Q: The target is an Smr domain-containing protein from Oscillospiraceae, possibly just one domain of it, and the binder is a nanobody.

Target sequence: MREHSGILTVDLHGKNVYQARVTVDALLRRAGGGVYRIRLIHGHHGGTALRDFLRQEYAGHPKVRRLILSPDGGTTDLVLRAFC

Starting nanobody: EVQLVESGGGLVQAGGSLRLFCAASGFTVSRYVIAWLRQAPGKRREWVADIIGNYKPLYADSVKDRFTISRDNAKNTVSLQMNSLKPEDTAIYFCARGKGEYEYPRGGGDEDYDYWGQGTQVTVSS

In silico complex, binder last:
């Protein structure tokens, strides 16, 4: 897990859907006021289950304003709702 | 310059099928979320399905397994195949475009979309 310029970047390679849910839920609970975007690296080789799950699960999350999907399908960014 | 035009609506018996089309101009459909929403008489507009890039399409629970959204990149169109139609599916159907390239909206409400078609009526008789 890495934070730079208000973007929190997390690598989810090798996690299943359950492990990813636990990880991302924890990130959303703990993200400080300076974090406006969480970048989830998941790839798409060998399947799209994790990628599709993240979109389905987190697009409607109370802390999420919208998602930015990478054109290559390898990352999903959670753009967080505004803070003061 | 950006336009969305729906077509394919009509009257159909319960259990029947229809295919709706959304023709887009002024932008490339595959780079944006394109959604179908519907508004039944006296009800709020509700999200039905959407498609973006090569991501798996998503569907509202009420239409899952009966409706299929698809995209024809060469024709710059999105379609909605509606099978096993019920009277509850009676509504004006709209296609709409998300606000930015590869931006997926949070809730599927009206405020999540910048451009809308005029709508096409679907009426399912019992």
């Amino acid at each position: 897990m890495r934070e730079h310029s208000g973007i929190l970047t997390v690598d989810l390679h090798g996690k299943n859907v359950y492990q990813a849910r636990v990880t991302v839920d924890a990130l959303l609970r703990r993200a400080g006021g300076g974090v406006y975007r969480i970048r989830l690296i998941h790839g798409h080789h060998g399947g799209t289950a994790l990628r599709d799950f993240l979109r389905q699960e987190y697009a409607g999350h109370p802390k999420v304003r919208r998602l930015i999907l990478s054109p290559d399908g390898g990352t999903t960014d959670l753009v967080l709702r505004a803070f003061c | 310059e950006v336009q969305l035009v729906e077509s394919g609506g009509g009257l159909v018996q319960a259990g029947g099928s229809l295919r709706l089309f959304c023709a887009a101009s002024g932008f490339t459909v595959s780079r944006y979320v394109i959604a179908w929403l519907r508004q039944a008489p006296g009800k709020r507009r509700e999200w039905v399905a959407d498609i973006i890039g090569n991501y798996k399409p998503l569907y509202a629970d009420s239409v899952k397994d009966r409706f299929t959204i698809s995209r024809d990149n060469a024709k710059n169109t999105v379609s909605l195949q509606m099978n096993s139609l019920k009277p509850e599916d009676t509504a004006i159907y709209f296609c709409a475009r998300g606000k930015g390239e590869y931006e997926y909206p949070r809730g599927g409400g009206d405020e999540d979309y910048d451009y809308w078609g005029q709508g096409t009526q679907v009426t399912v008789s019992s």

What is the site like?

A: It spans a helical stretch, with target Arg51, Asp52, Arg55, Gln56 and Ala59, and a strand, with target Arg65, Arg66, Leu67, Ile68 and Leu69. Numbering is sequential along each chain, not by an antibody scheme. Every structure and binding effect here is predicted by computation, not measured.

Q: With the starting design as the running best, what does Asn54→Gln/Tyr102→Leu/Tyr104→Val do?

A: This candidate is expected to reduce affinity. In CDR2, Gln54 keeps only one of two hydrogen bonds to target Arg51. In CDR3, Leu102 preserves the tyrosine's contacts, but the shorter Val104 no longer reaches target Ala59. Either loss may contribute.

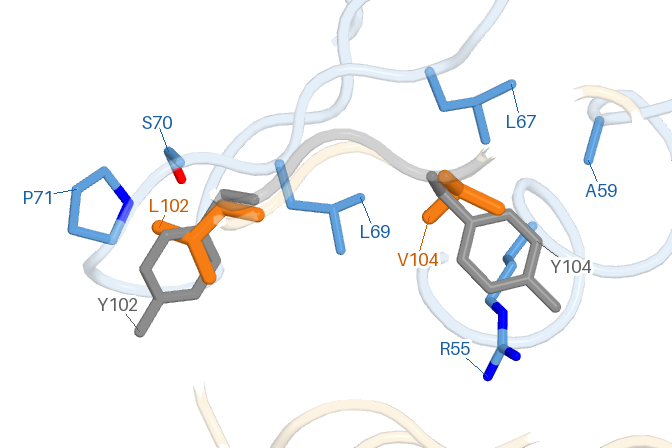
Tyr104→Val and Tyr102→Leu are shown with old side chains gray, new ones orange, and target residues, including Ala59, Leu67 and Leu69, blue. Throughout, dashed lines are the polar contacts of just the one model drawn; only those that persist from model to model count as bonds in the text.

Q: What about Lys56→Glu/Leu58→Ala/Tyr102→Arg/Tyr104→Phe?

A: A large reduction in affinity is expected, and no reliable complex emerges. Originally, binder Lys56 lies against target Asp52, and binder Leu58 against target Arg55 and Gln56. Glutamate might repel that aspartate, while alanine offers less packing surface.

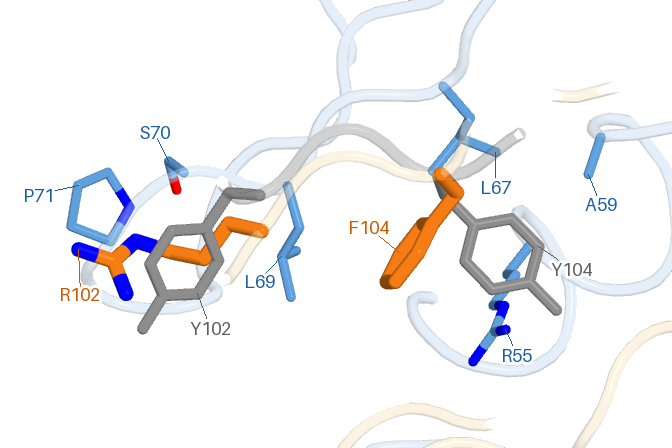
Tyr104→Phe and Tyr102→Arg appear with target Arg55, Leu67, Leu69 and Pro71.

Q: And Ile52→Phe/Lys56→Phe/Leu58→Phe/Tyr104→Leu?

A: These mutations are expected to reduce affinity sharply. Binder Ile52 normally meets target Leu69, and three new rings may crowd CDR2, but the candidate's placement is too uncertain to tell.

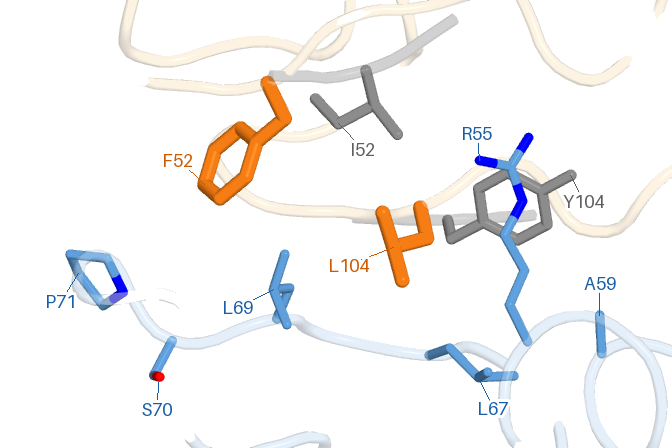
Tyr104→Leu and Ile52→Phe are drawn with target Arg55, Ala59, Leu67 and Leu69.

Q: How does Ile52→Asn/Asn54→Ser/Tyr55→Trp fare?

A: Affinity is expected to fall steeply, with no dependable binding geometry. In the running best, binder Tyr55 rests against target Arg51, Arg55 and Leu69. Tryptophan may fit there poorly, and polar Asn52 seems a worse partner for the target's leucine.

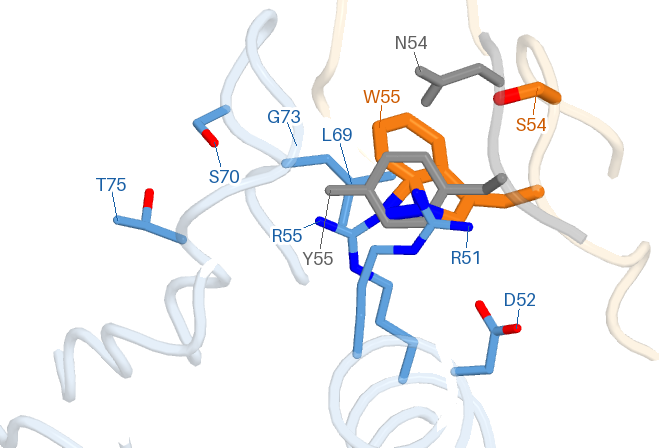
Tyr55→Trp and Asn54→Ser are shown with target Arg51, Asp52, Arg55 and Leu69.

Q: What comes of Asn54→Ile/Tyr55→Arg/Lys56→Gln/Tyr102→Met?

A: It is expected to reduce affinity greatly. The new contacts are uncertain, but isoleucine cannot replace asparagine's side-chain hydrogen bond to target Arg51, and the added arginine could face repulsion from target Arg51 and Arg55.

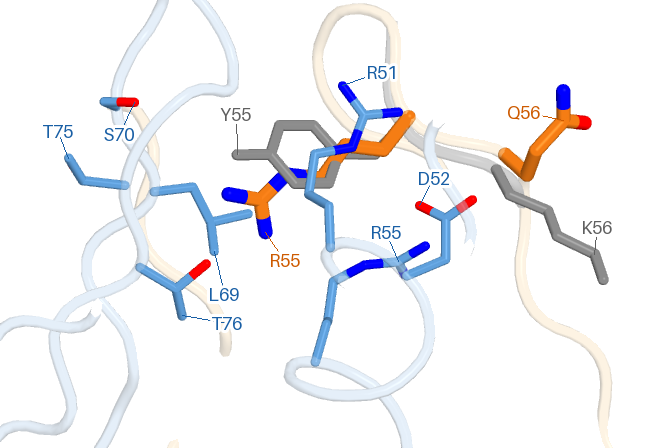
Tyr55→Arg and Lys56→Gln are overlaid on the earlier design's pose, with target Arg51, Asp52 and Arg55.

Q: And Tyr102→Ile/Tyr104→Glu/Arg106→Met, all in CDR3?

A: Much lower affinity is expected, and the nanobody cannot be placed reliably. Glutamate probably suits target Ala59, Leu67 and Leu69 less well than the ring of binder Tyr104. Methionine also cannot reproduce the hydrogen bonds from binder Arg106 to the backbone of target Gly60, His61 and Val64.

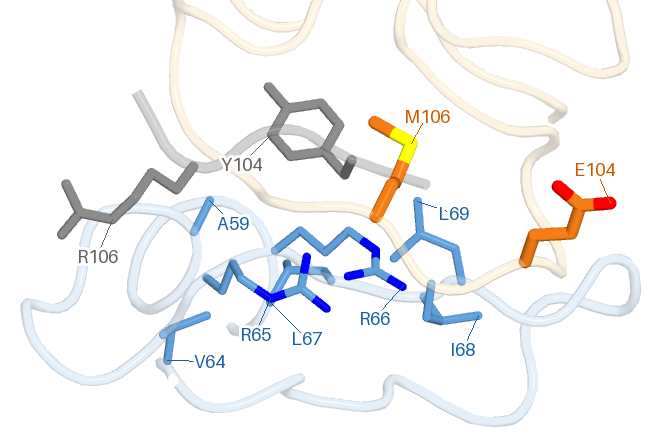
Arg106→Met and Tyr104→Glu are laid onto the earlier design's pose, with target Ala59, Val64, Arg65 and Leu67.

Q: What does Ser30→Asn/Pro105→Gly/Arg106→Val/Gly108→Ala do?

A: It is expected to leave affinity about unchanged, so the starting design remains the running best. Binder Val106 gives up arginine's hydrogen bonds, but meets target Ala59 and removes a positive charge near target Arg81. Binder Asp50 and Tyr104 gain polar contacts with target Arg55, so gains and losses may cancel. The other new residues make no lasting contact.

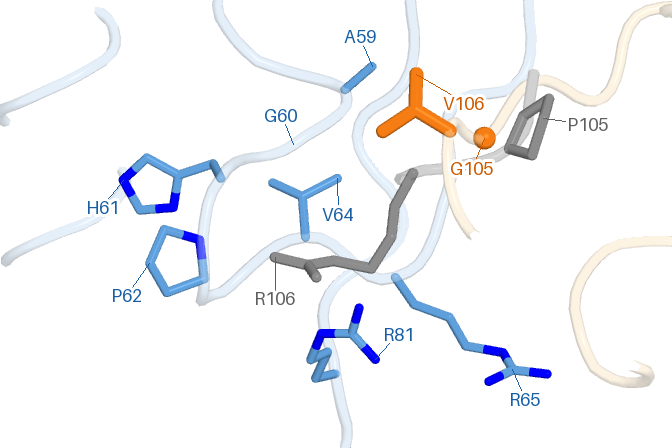
Arg106→Val and Pro105→Gly appear with target Ala59, Gly60, His61 and Arg81.

Q: What about Pro105→Thr alone?

A: This mutation is expected to enhance affinity, and it joins the running best. The proline grazes target Ala59, whereas threonine brushes target Arg65 and Arg66. Target Arg55 gains a salt bridge from binder Asp50 and a hydrogen bond from binder Tyr104, while some packing on target Asp52, Ile68 and Leu69 disappears. Threonine may let CDR3 settle differently, but both new bonds also occur in the previous candidate, so they do not fully explain the gain.

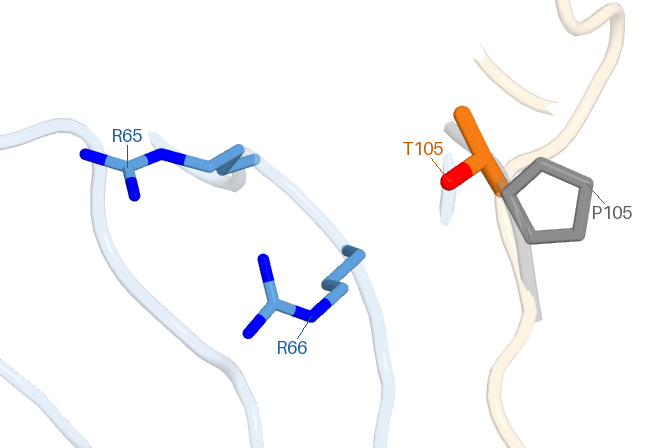
Pro105→Thr is shown with target Arg65 and Arg66.

Q: On that background, how does Tyr55→Gly/Leu58→Trp/Tyr102→Phe/Glu103→Ile do?

A: It is expected to reduce affinity severely, leaving no trustworthy pose. Glycine removes the ring at binder position 55, and isoleucine cannot keep the salt bridge from binder Glu103 to target Arg66. Both are plausible costs.

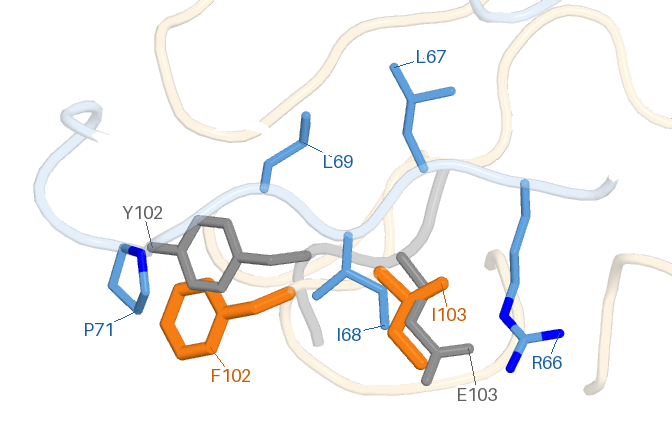
Tyr102→Phe and Glu103→Ile are superimposed on the earlier design's pose, with target Arg66, Ile68 and Leu69.

Q: And Ser30→Gly/Asn54→Asp/Lys56→Pro/Tyr102→Gly?

A: Enhanced affinity is expected, and all four mutations carry forward. Binder Asp54 replaces hydrogen bonds to target Arg51 with a salt bridge. Binder Pro56 rests on target Asp52 and retains the backbone hydrogen bond to target Arg55. Binder Gly102 loses packing on target Leu69 and Pro71 but keeps its backbone bond to that leucine. Elsewhere, binder Asp112 pairs with target Arg65, while binder Asp50 loses its bridge. Charge matching may help, though no mutation is isolated.

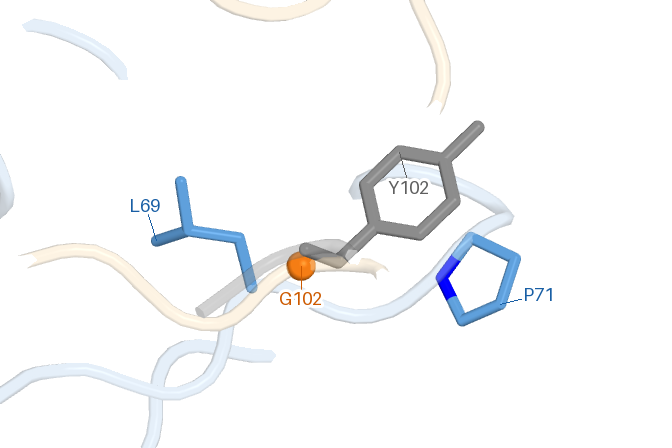
Tyr102→Gly is drawn with target Leu69 and Pro71.

Q: What follows from Asp54→Asn/Gly102→Tyr/Arg106→Val/Gly109→Leu?

A: Together they are expected to reduce affinity greatly. Binder Asn54 trades the salt bridge to target Arg51 for hydrogen bonds, while binder Tyr102 regains its old packing. Binder Val106 still meets target Ala59, and binder Leu109 makes no stable contact. The lost charge pair is a plausible cause, as is a loop made less flexible by losing two glycines.

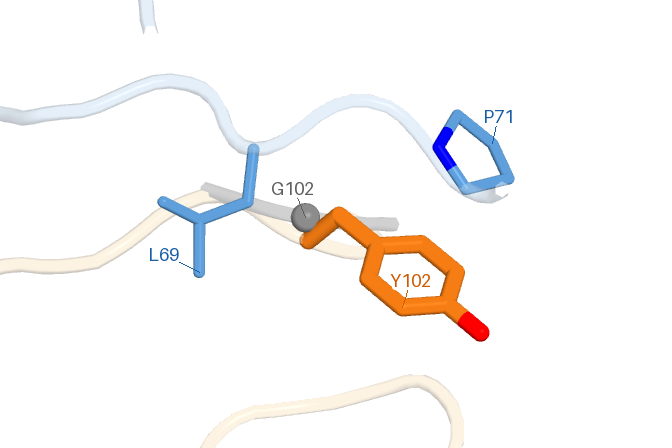
Gly102→Tyr appears with target Leu69 and Pro71.

Q: How about Pro56→His/Leu58→Glu/Gly102→Tyr?

A: The expected result is a steep drop in affinity. Binder His56 touches target Gln56 instead of Asp52 and Arg55, and binder Glu58 loses leucine's hold on target Arg55. Binder Tyr104 also leaves that arginine, and binder Tyr55 leaves target Arg51, suggesting a loosened grip on the helix.

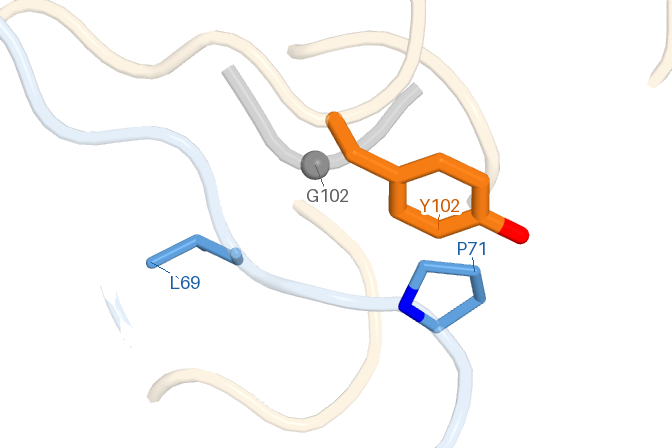
Target Leu69 and Pro71 are shown with Gly102→Tyr.

Q: What does Val33→Leu/Gly108→Ala/Asp114→Ala do?

A: It is expected to enhance affinity and becomes the running best. None of these positions, 33 in CDR1 and the others in CDR3, steadily touches the target before or after. Yet binder Asp50 and Ile52 now engage target Arg55, and binder Leu58 regains target Gln56, although binder Asp112 loses its bridge. The effect is presumably indirect, perhaps through loop shape.

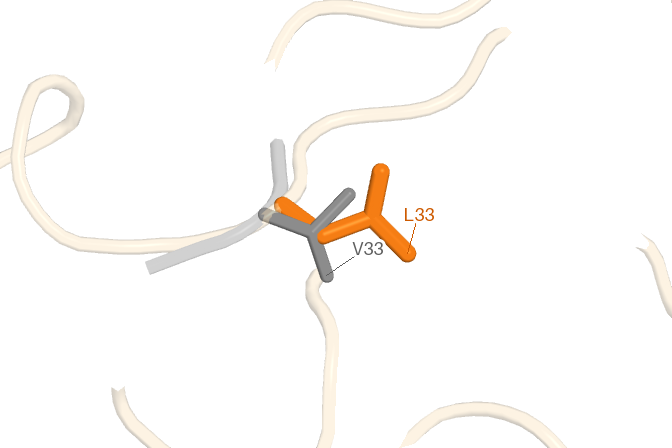
Val33→Leu is shown with no target residue near enough to draw.

Q: And Tyr55→Leu/Tyr104→Ala/Thr105→Asn?

A: Affinity is expected to be much reduced. Binder Leu55 keeps the tyrosine's partners, and binder Asn105 gains packing against target Arg66. Binder Ala104 keeps its backbone bond to target Leu67 but loses all side-chain contact with target Arg55, Ala59, Leu67 and Leu69. That missing ring is the likeliest cause, though it is not tested alone.

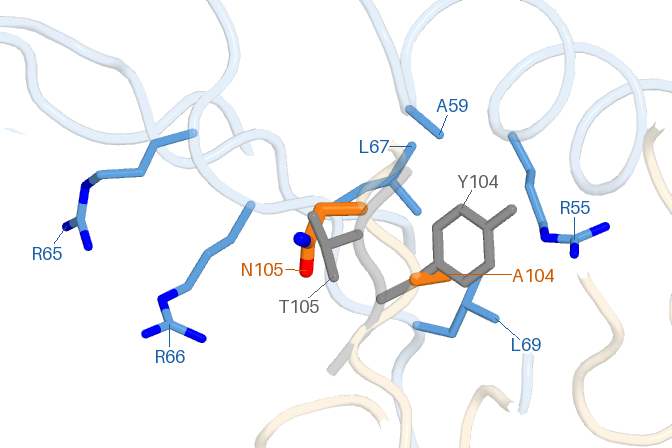
Tyr104→Ala and Thr105→Asn appear with target Arg55, Ala59, Arg66 and Leu67.

Q: What happens with Leu58→Lys/Glu103→Arg/Arg106→Ser?

A: This candidate is expected to reduce affinity sharply, and its pose is unresolved. Lysine brings positive charge where leucine meets target Arg55, and arginine replaces the acidic partner of target Arg66, so repulsion is plausible. Serine may also be too short to reach target Gln56 and Ala59 as binder Arg106 does.

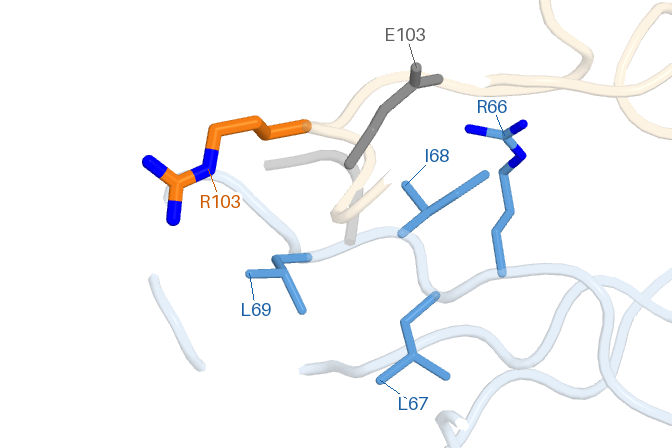
Glu103→Arg is drawn with target Arg66, Leu67, Ile68 and Leu69.

Q: What about Tyr55→Trp/Pro56→Trp/Gly102→Tyr/Tyr104→Trp?

A: A large loss of affinity is expected, with no credible arrangement of the complex. Binder positions 55, 56 and 104 all contact target Arg55 in the running best, and three tryptophans may not fit around it.

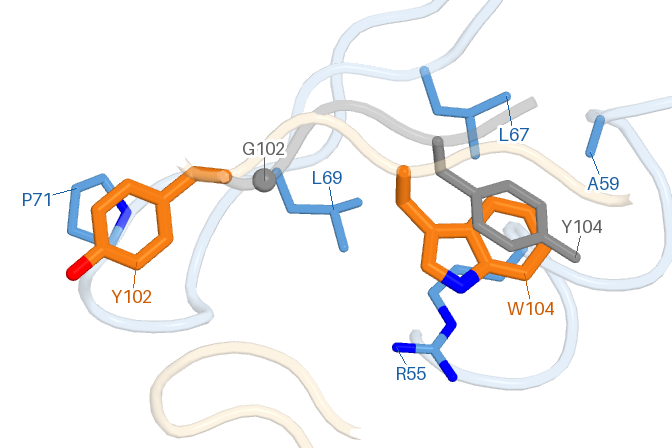
Tyr104→Trp and Gly102→Tyr are shown with target Arg55, Ala59, Leu69 and Pro71.

Q: And Asp54→Arg/Tyr55→Arg/Gly102→Pro?

A: These are expected to reduce affinity greatly. The new contacts cannot be established, but two added arginines would probably repel target Arg51 and Arg55, replacing a salt bridge and ring packing. Proline, rigid and lacking an amide hydrogen, could also disturb the backbone pairing with target Leu69.

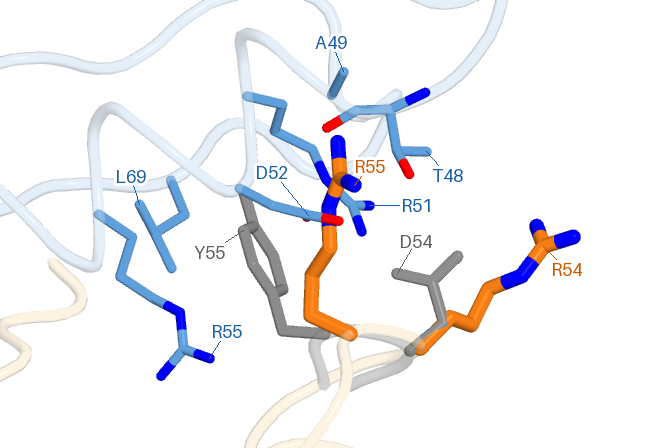
Tyr55→Arg and Asp54→Arg are overlaid on the earlier design's pose, with target Arg51, Asp52 and Arg55.

Q: Which design is best overall?

A: The one carrying Ser30→Gly/Val33→Leu/Asn54→Asp/Lys56→Pro/Tyr102→Gly/Pro105→Thr/Gly108→Ala/Asp114→Ala. These mutations are expected to enhance affinity greatly over the start, and the interface is modelled with confidence.

Its sequence: EVQLVESGGGLVQAGGSLRLFCAASGFTVGRYLIAWLRQAPGKRREWVADIIGDYPPLYADSVKDRFTISRDNAKNTVSLQMNSLKPEDTAIYFCARGKGEGEYTRGAGDEDYAYWGQGTQVTVSS

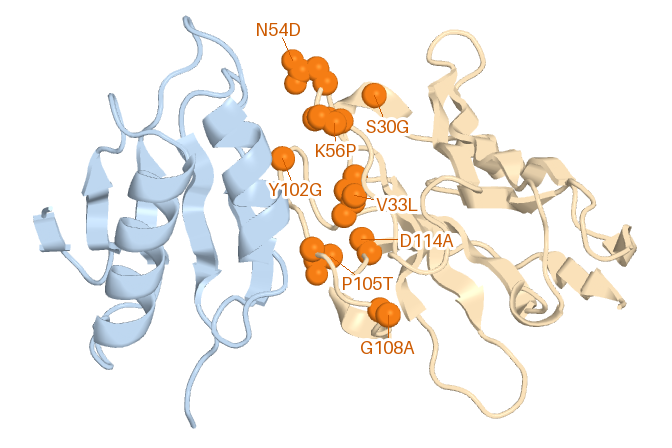
The whole final complex shows the target in pale blue, the binder in pale orange, and side chains that differ from the start as orange spheres.

Q: What does this target want from a binder?

A: The predictions favor acidic side chains facing its arginines: binder Asp50 with target Arg55, binder Asp54 with target Arg51, and binder Glu103 with target Arg66. Along the helix, they favor moderately sized packing residues, as in binder Ile52, Tyr55, Pro56 and Leu58.

Along the strand, they favor backbone hydrogen bonds from binder positions 102 and 104 to target Leu69 and Leu67. Glycine suffices at 102, while tyrosine at 104 spans helix and strand. Binder Thr105 is preferred to proline, and binder Arg106 appears replaceable in at least one setting.

Since most mutations come in groups, individual preferences remain tentative. Still, the predictions favor avoiding new positive charge opposite the target's arginines, several bulky rings added at once, and the removal of the rings at binder positions 55 and 104.